# Nanobody swaps at the interface with a bacterial DUF3387 domain-containing protein

Target, a bacterial DUF3387 domain-containing protein: MARDIRESHRRGEEEGLSQEEIAFYDALAENESAVEIMRDESLRVIAHELLNSLKKNVTVDWSKRESARARMRVLVKKILRKYGYPPDMQDAAVQAVLRQAEELSAQWAS

Starting nanobody binder, numbered sequentially along the chain: EVQLVESGGGVVQPGGSLRLSCAASGFAISIHVMYWYRQAAGIERELIARIFIDGYPHYVDSVKGRFTISRDNSENTMYLQMNSLRAEDTGLYYCAKPDWDDASDEDNLIWGQGTLVTVSS

The two are predicted to dock like this:
Amino acid sequence: MARDIRESHRRGEEEGLSQEEIAFYDALAENESAVEIMRDESLRVIAHELLNSLKKNVTVDWSKRESARARMRVLVKKILRKYGYPPDMQDAAVQAVLRQAEELSAQWAS
Amino acid sequence: EVQLVESGGGVVQPGGSLRLSCAASGFAISIHVMYWYRQAAGIERELIARIFIDGYPHYVDSVKGRFTISRDNSENTMYLQMNSLRAEDTGLYYCAKPDWDDASDEDNLIWGQGTLVTVSS
């Protein structure tokens, strides 16, 4: 509920925020400690960067190929490090992001 | 090339103040998180403060209320205002940023050379 209000307000203020960016935001926000340390604006920036970078770097069936999945894992981890996402929560966040990217990228590859 | 250069360290009495600077080159400090660490003799470097991309600061408990991190994006410089200094604040102070070229799973940072702060009577 409180998240829905913040999401609506934030969308009214930002150009180009999409359902896809919200999916990544939700993955990042699963860790309440990360939300406490990093404000919503920082998490929104990460979500935007994740969408743009992953869209540019996914390949056909990337999630089914170990080497391609490993490269996406590294890319996501680098983005989280860039913006200061808490390191003790990064592994869980990476898995949540990759799960969302797998669902979304079927639409990108069409 | 990426460089971080700290300055502003010195000798100060307990209860005194110092302002540290971290001048960055080769990148814009506004595009990612920036850190302040310190290292006392015989101890690992410890994180004391960070400033996120939106300018929001976060401090460890031992310095909260006494230290203030800030940045000036137009000067490409980060600051640490240290007030109410104590003997235990003595150490070498480093600024740091994430190292994006490192592919390892370790949380590697790019460091400055450090600036020495000595709190003594």
């Amino acid at each position: 509920m409180a998240r829905d209000i913040r999401e609506s307000h934030r969308r009214g203020e930002e150009e180009g925020l999409s359902q896809e960016e919200i999916a990544f935001y939700d993955a990042l926000a699963e860790n309440e400690s990360a939300v406490e340390i990093m404000r919503d604006e920082s998490l929104r920036v990460i979500a935007h960067e994740l969408l743009n970078s992953l869209k540019k770097n996914v390949t056909v069936d990337w999630s089914k190929r170990e080497s391609a999945r490993a490269r996406m894992r590294v890319l996501v981890k680098k983005i989280l490090r860039k913006y200061g996402y808490p390191p003790d929560m990064q592994d869980a966040a990476v898995q949540a992001v990759l799960r969302q990217a797998e669902e979304l990228s079927a639409q990108w590859a069409s | 090339e990426v460089q971080l250069v700290e300055s502003g360290g010195g000798v100060v009495q307990p209860g005194g103040s110092l302002r540290l600077s971290c001048a960055a080159s080769g990148f814009a400090i506004s595009i990612h998180v920036m850190y302040w660490y310190r290292q006392a003799a015989g101890i690992e470097r410890e994180l004391i403060a960070r400033i996120f991309i939106d300018g929001y600061p976060h401090y460890v408990d031992s310095v909260k209320g006494r230290f203030t991190i800030s940045r000036d994006n137009s000067e490409n410089t980060m600051y640490l205002q240290m007030n109410s200094l104590r003997a235990e604040d003595t150490g070498l102070y480093y600024c740091a940023k994430p190292d994006w070229d490192d592919a390892s799973d370790e949380d590697n940072l790019i460091w400055g050379q450090g600036t020495l702060v000595t709190v003594s009577s």

All structures and binding outcomes here are computer predictions of the interface, not measurements.

## The CDR loops at target Arg39 and Arg81 to Gly84

Design 1, Ile31Asn + Tyr56Phe, is predicted to be very harmful relative to the starting binder. Before the swaps, binder Ile31 in CDR1 grazes target Lys82, and binder Tyr56 in CDR2 rests against target Arg39. One swap makes a hydrophobic side chain polar and the other removes a hydroxyl. The variant cannot be placed reliably on the target, and neither swap can be blamed alone.

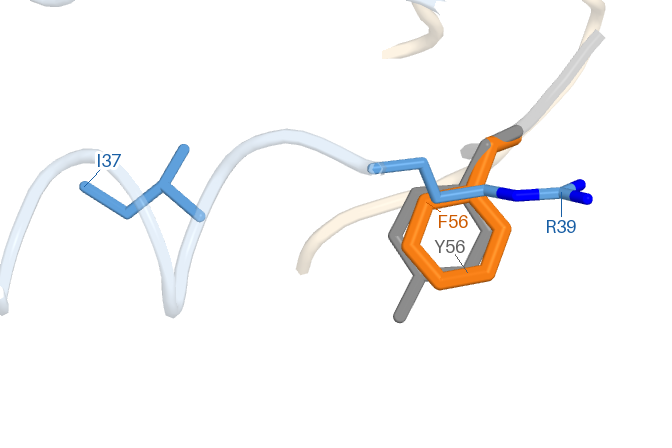
Tyr56Phe beside target Ile37 and Arg39, with the old side chain in gray, the new one in orange and target residues in blue. The close-ups each come from a single predicted structure, whose polar contacts are dashed; some don't hold up in repeat predictions, and the text doesn't count them.

Design 2, Tyr56Leu, greatly underperforms the start in silico. Leucine is hydrophobic, but it lacks the flat ring that tyrosine lays against target Arg39. Aromatic faces pair well with arginine's flat, charged end, so losing the ring is a likely cause, although the new complex is too uncertain to show it.

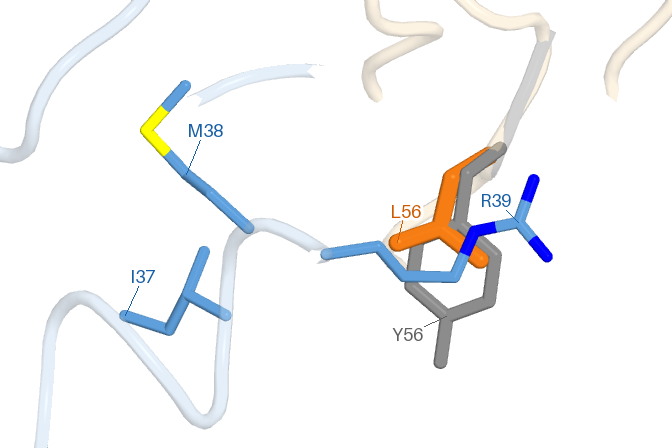
Tyr56Leu, laid onto the earlier design's pose, with target Ile37, Met38 and Arg39.

Design 3, Ile31Asn + Pro98Val, is expected to hurt badly. Binder Pro98 in CDR3 originally sits against target Arg81, and the variant has no dependable modelled position. Proline restricts the backbone, so valine may loosen the loop, but the polar swap beside target Lys82 could also be responsible.

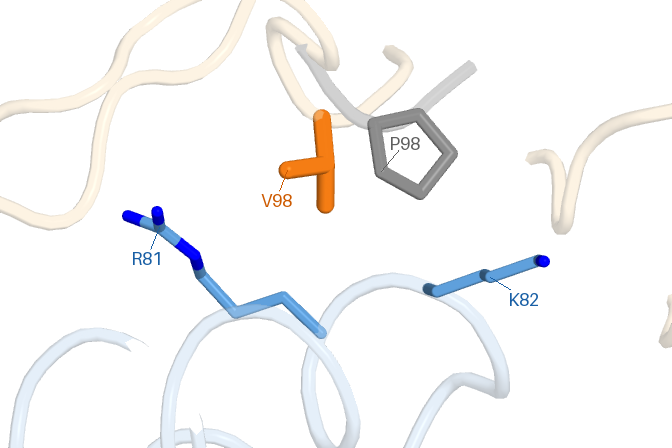
Pro98Val with target Arg81 and Lys82.

Design 4, His32Val + Arg50Lys, is predicted to be harmful, and the start remains the current lead. Both original contacts are light: binder His32 brushes target Lys82, and binder Arg50 just reaches target Gly84. The new contacts are uncertain. Lysine keeps the positive charge, so any cost at position 50 would more likely come from shape or hydrogen bonding.

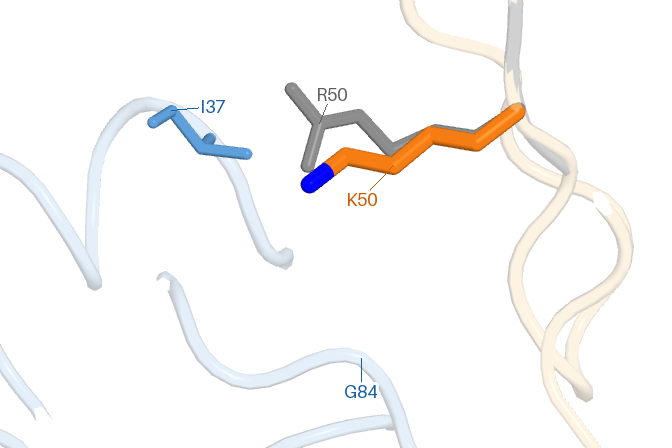
Arg50Lys, laid onto the earlier design's pose, with target Ile37 and Gly84.

Design 5, Tyr56Trp + Asn108Ala, outperforms the start in silico and becomes the current lead. Binder Trp56 lies against target Arg39 as tyrosine does, but offers a broader aromatic face. Binder position 108 has no lasting contact as either asparagine or alanine. The larger ring is a plausible explanation, though this pair does not separate the two effects.

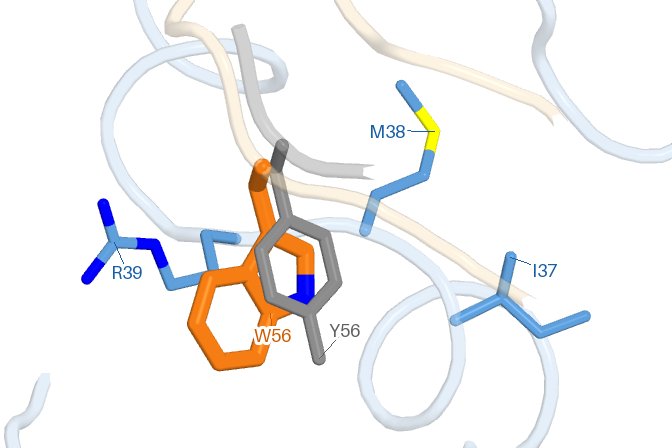
Tyr56Trp with target Ile37, Met38 and Arg39.

Design 6 adds Val33Thr, which is expected to hurt greatly. Binder Val33 forms a main-chain hydrogen bond with the backbone of target Lys82 and nestles against target Tyr83 and Gly84. Threonine has almost the same shape, with a hydroxyl in place of a methyl group. No reliable complex emerges, but so large an effect suggests that this site prefers a nonpolar side chain.

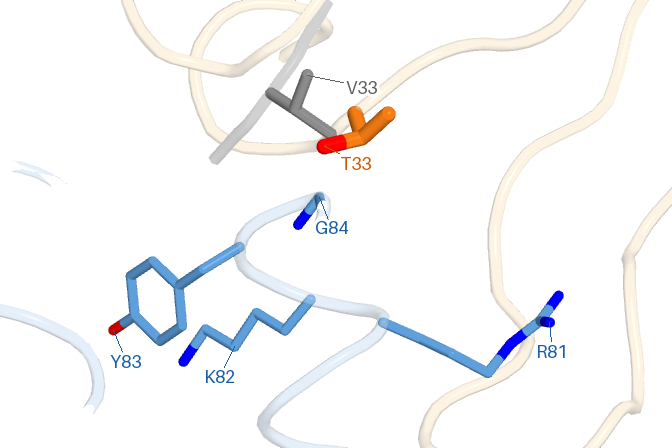
Val33Thr with target Arg81, Lys82, Tyr83 and Gly84.

## CDR1 and CDR3 around target Arg81 and Lys82

Design 7, His32Tyr + Trp100Ala, is predicted to be helpful, and both swaps join the current lead. Binder Tyr32 takes over the contact that histidine makes with target Lys82. Binder Trp100 also presses on that lysine, whereas Ala100 only skims target Lys78 and Lys82. Tyrosine may cover the lysine's hydrocarbon stem better, or removing tryptophan may relieve crowding. Either way, a bulky residue at an interface is not necessarily an essential one.

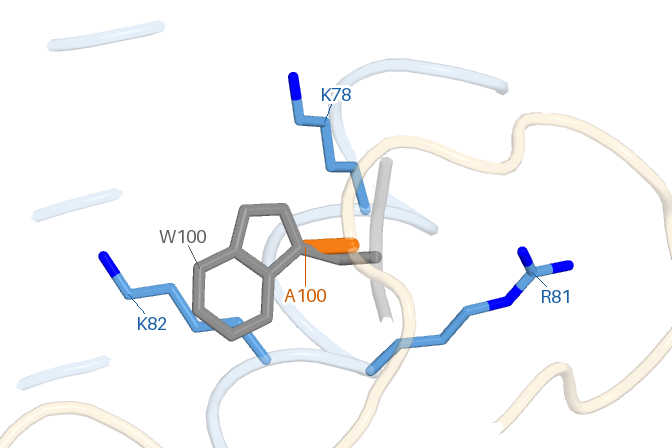
Trp100Ala with target Lys78, Arg81 and Lys82.

Design 8, Asp107Pro, is predicted to be harmless but no real help, and is not carried forward. Binder Asp107 makes no persistent contact, and proline only brushes target Arg81 and Pro87. The position seems peripheral enough to accept both a lost charge and a stiffer backbone.

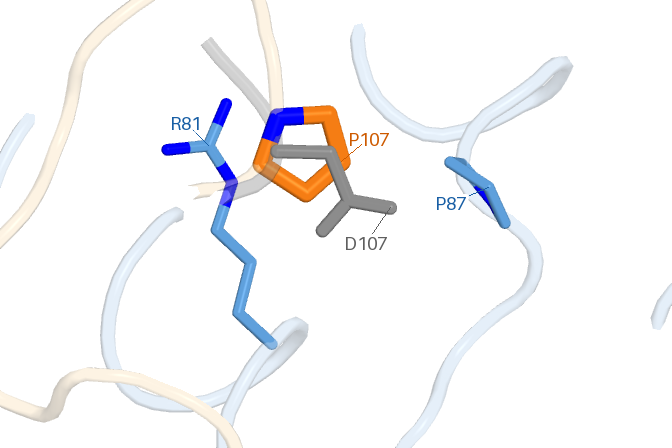
Asp107Pro with target Arg81 and Pro87.

Design 9, Tyr35Thr + Ser104Tyr, underperforms the current lead by a wide margin in silico. Binder Tyr35 has only a glancing contact with target Gly84, as binder Ser104 does with target Arg81, and the variant's placement is unresolved. Such light contacts do not explain the loss. Removing one ring might undermine the nanobody's own surface, while adding the other might crowd CDR3.

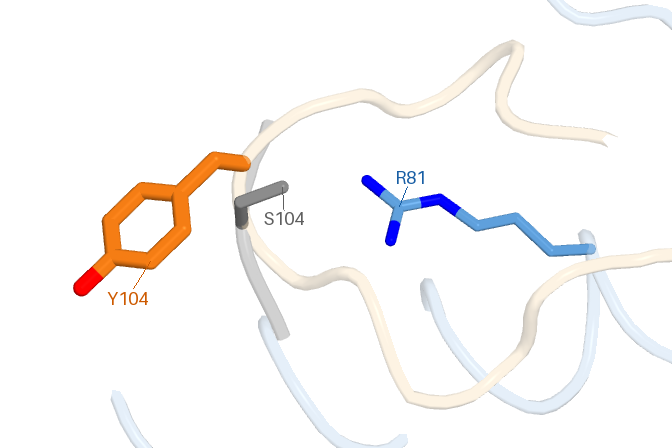
Ser104Tyr with target Arg81.

Design 10, Tyr32His + Pro98Val, is expected to hurt severely. In the current lead, binder Tyr32 leans on target Lys82, and binder Pro98 on both target Arg81 and Lys82. The replacements give no trustworthy structure. Pro98Val has now accompanied a large loss with two different partners, which casts suspicion on it, but this design also undoes part of design 7.

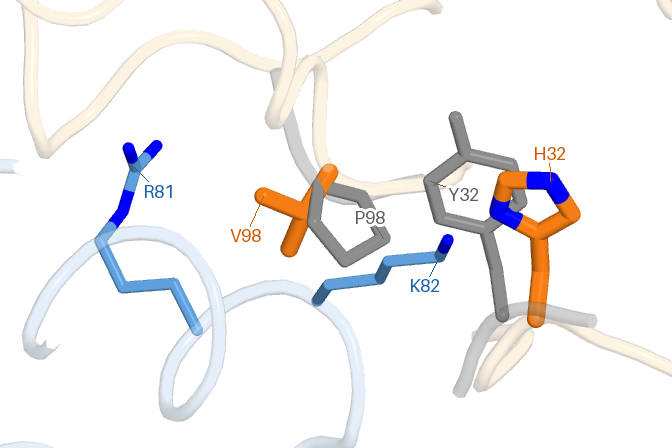
Tyr32His + Pro98Val with target Arg81 and Lys82.

## CDR2 and the CDR3 rim

Design 11, Ile53Arg + Ser104Ala, is predicted to be very harmful. Binder Ile53 fits against a hydrophobic patch formed by target Val45 and Tyr83. Arginine still lies against the tyrosine and hydrogen-bonds to it, but leaves the valine. Binder Ala104, meanwhile, loses serine's faint contact with target Arg81. A new hydrogen bond may not repay the cost of putting a long, charged side chain on a nonpolar patch.

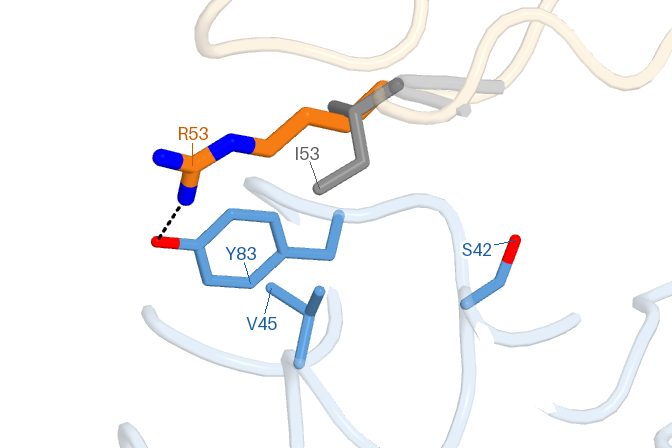
Ile53Arg with target Ser42, Val45 and Tyr83.

In design 12, Pro98Asp + Glu106Gln heavily underperforms in silico. Binder Pro98 contacts target Arg81 and Lys82, while binder Glu106 has no stable partner in the current lead. Aspartate might seem a good match for those positive residues, yet the variant finds no well-defined position on the target. As with valine, the loss of proline's shape and rigidity is a reasonable guess, with the second swap's share unknown.

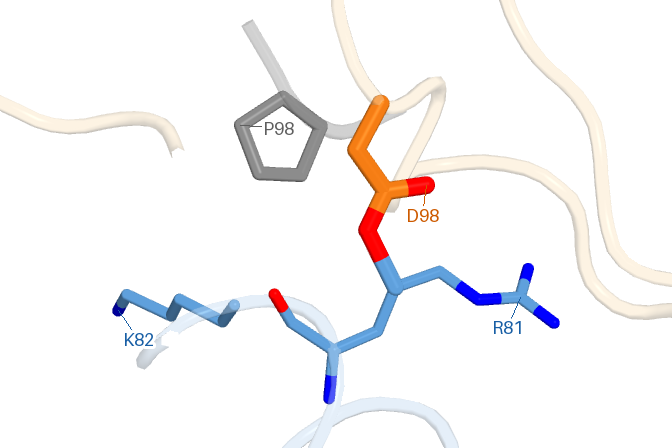
Pro98Asp with target Arg81 and Lys82.

Design 13, Ile53Met + Trp56Tyr, is expected to hurt. Binder Met53 still meets target Val45 and Tyr83, and binder Tyr56 still meets target Arg39, so the contacts alone do not explain the drop. The smaller ring may cover the arginine less well, and flexible methionine may fit less snugly than a branched side chain.

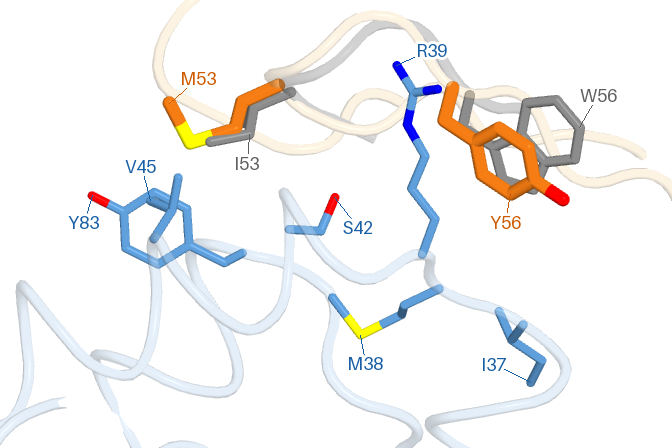
Ile53Met + Trp56Tyr with target Ile37, Met38, Arg39, Ser42, Val45 and Tyr83.

Design 14, Arg50Val + Ser104Glu, is predicted to be strongly harmful. Binder position 50 loses its light contacts with target Ile37 and Gly84, and binder Glu104 fails to engage target Arg81 despite their opposite charges. A salt bridge does appear between binder Glu106 and target Lys77, but it does not rescue the design. Both swaps make the binder more negative, which might disturb the arrangement of its own loops.

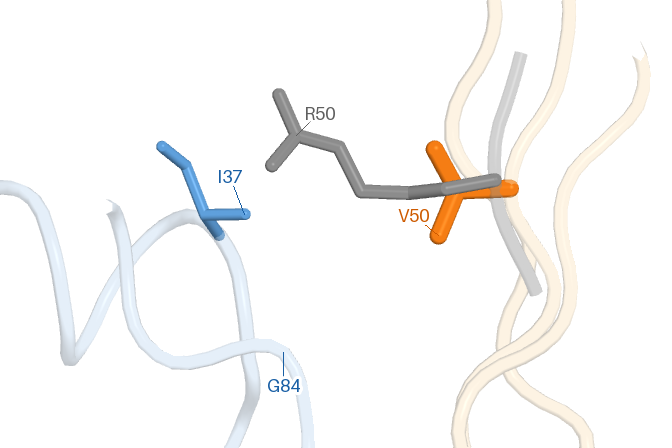
Arg50Val with target Ile37 and Gly84.

## Around the target's helices and adjoining loops

Design 15, Ile31Leu + Asp101Pro, underperforms sharply in silico. Binder Ile31 grazes target Lys82 and Tyr83, and binder Asp101 grazes target Lys78. The new contacts cannot be read with confidence, and the old ones are too slight to account for the result. Leucine moves a side-chain branch and proline constrains the backbone, so either could reshape its loop.

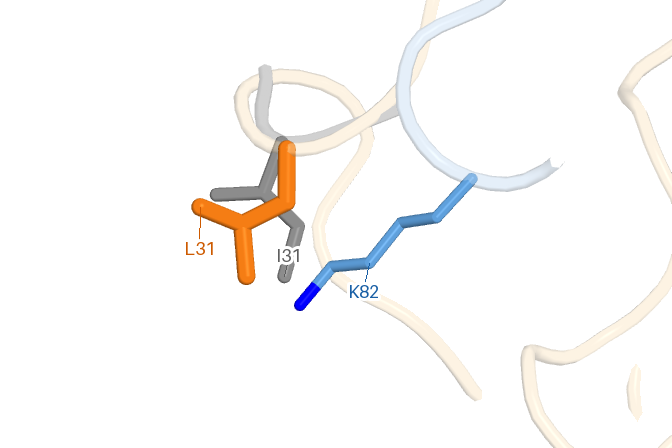
Ile31Leu with target Lys82.

Design 16, Trp56Phe, is predicted to be harmful. Phenylalanine keeps a ring against target Arg39, but it is smaller and lacks tryptophan's hydrogen-bonding NH group. This swap stands alone, so it ties the loss to binder position 56. With designs 2, 5 and 13, it suggests that the site favors a broad aromatic surface.

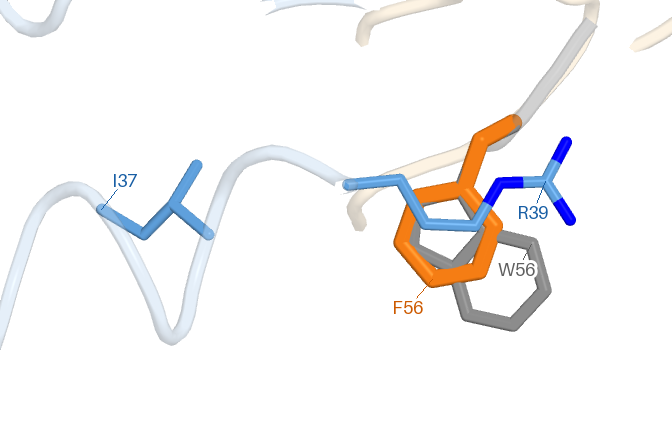
Trp56Phe with target Ile37 and Arg39.

Design 17, Val33Thr + Asp102Tyr, is expected to hurt a great deal. Binder Thr33 keeps the backbone bond to target Lys82 and the contact with target Gly84, but hydrogen-bonds to the backbone of target Tyr83 instead of packing against that residue. Binder Asp102 has a backbone hydrogen bond with target Arg81, whereas Tyr102 merely brushes target Lys78 and Arg81.

The neighbors shift too. Binder Ile53 trades target Val45 for Lys82, binder Asp54 loses its packing against target Glu41, and binder Pro98 no longer rests on target Lys82. This fits the nonpolar preference inferred from design 6, although the CDR3 swap may add its own cost.

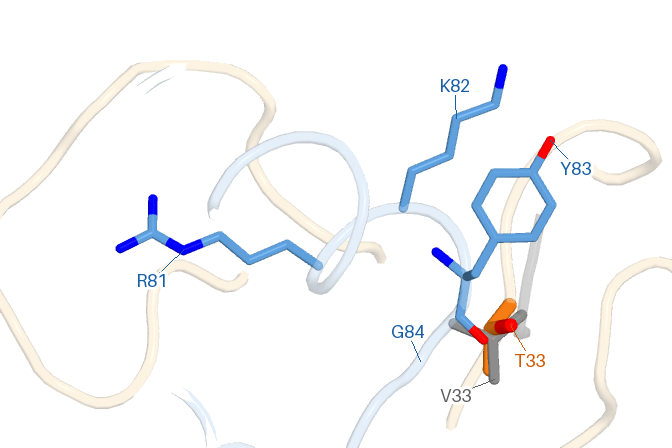
Val33Thr with target Arg81, Lys82, Tyr83 and Gly84.

Design 18, Ile53Val, is expected to help and becomes the current lead. Valine is one carbon smaller, and it keeps the contact with target Tyr83 while giving up target Val45. Nearby, binder Asp54 now sits against target Ser42, and binder Trp56 gains a contact with target Met38 and a hydrogen bond to the backbone of target Ile37. The shorter side chain probably lets CDR2 settle closer, a reading consistent with the losses in designs carrying the longer methionine or arginine.

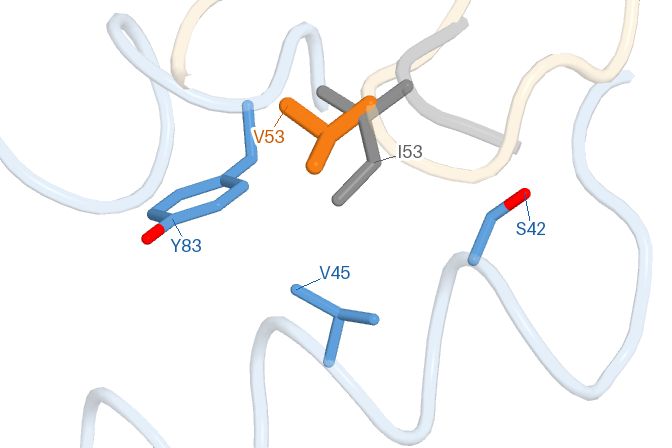
Ile53Val with target Ser42, Val45 and Tyr83.

Design 19, Arg50Asn, greatly underperforms in silico and is not kept. Binder Arg50 only just reaches target Ile37 and Gly84, and asparagine holds neither contact. The losses extend along CDR2: binder Asp54 gives up its backbone hydrogen bond with target Arg39 and its packing against target Ser42, and binder Trp56 loses its bond to the backbone of target Ile37. Arginine therefore seems to support the loop's position, which would also fit the designs carrying lysine or valine here.

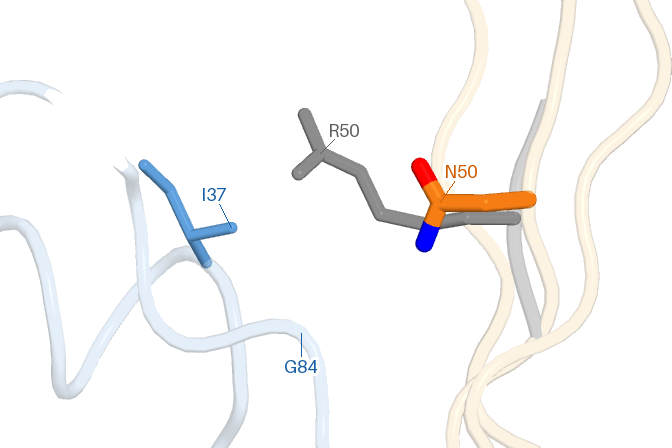
Arg50Asn with target Ile37 and Gly84.

## The whole interface

The best overall is design 18, which far outperforms the start in silico and carries His32Tyr + Ile53Val + Tyr56Trp + Trp100Ala + Asn108Ala.

Its sequence: EVQLVESGGGVVQPGGSLRLSCAASGFAISIYVMYWYRQAAGIERELIARIFVDGWPHYVDSVKGRFTISRDNSENTMYLQMNSLRAEDTGLYYCAKPDADDASDEDALIWGQGTLVTVSS

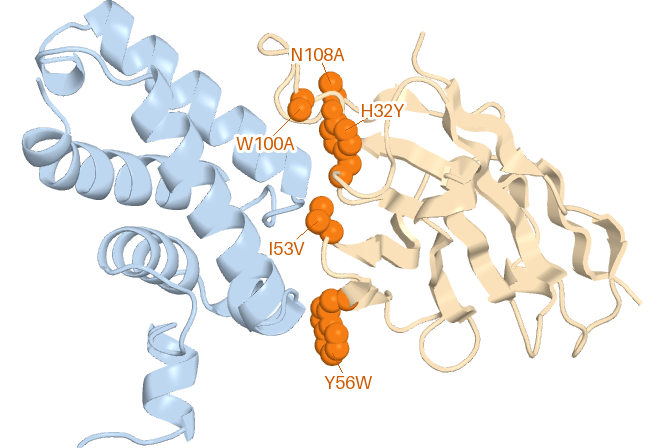
The final complex, with the target in pale blue, the binder in pale orange and the side chains that differ from the start as orange spheres.

The predictions favor a binder that covers two neighboring stretches of the target. Along target Ile37 to Ser42, CDR2 carries the interface. Binder position 56 does best with tryptophan, which spreads over target Met38 and Arg39 and bonds to the backbone of target Ile37. Binder Phe52 and His58 also lie against that isoleucine, while binder Asp54 forms a salt bridge with target Arg39 and hydrogen-bonds to target Ser42, despite the like charge of target Glu41 nearby. Binder positions 52, 54 and 58 are never varied, so their roles rest on modelled contacts alone.

Along target Arg81 to Gly84, the predictions favor compact, nonpolar side chains: valine at binder positions 33 and 53 and, less certainly, proline at 98. Binder Ile31, Tyr32, Pro98 and Ala100 gather around target Lys82, whose backbone pairs with that of binder Val33. At the rim, binder Glu106 forms a salt bridge with target Lys77 and a backbone hydrogen bond with target Arg81, though it lies near the negative target Asp91.

The changes to avoid in the binder, according to the predictions, are a smaller or nonaromatic residue at 56, a polar one at 33, and probably a long one at 53 or the loss of proline at 98. They also favor keeping binder Arg50, which makes little contact itself but appears to hold CDR2 in place against the target.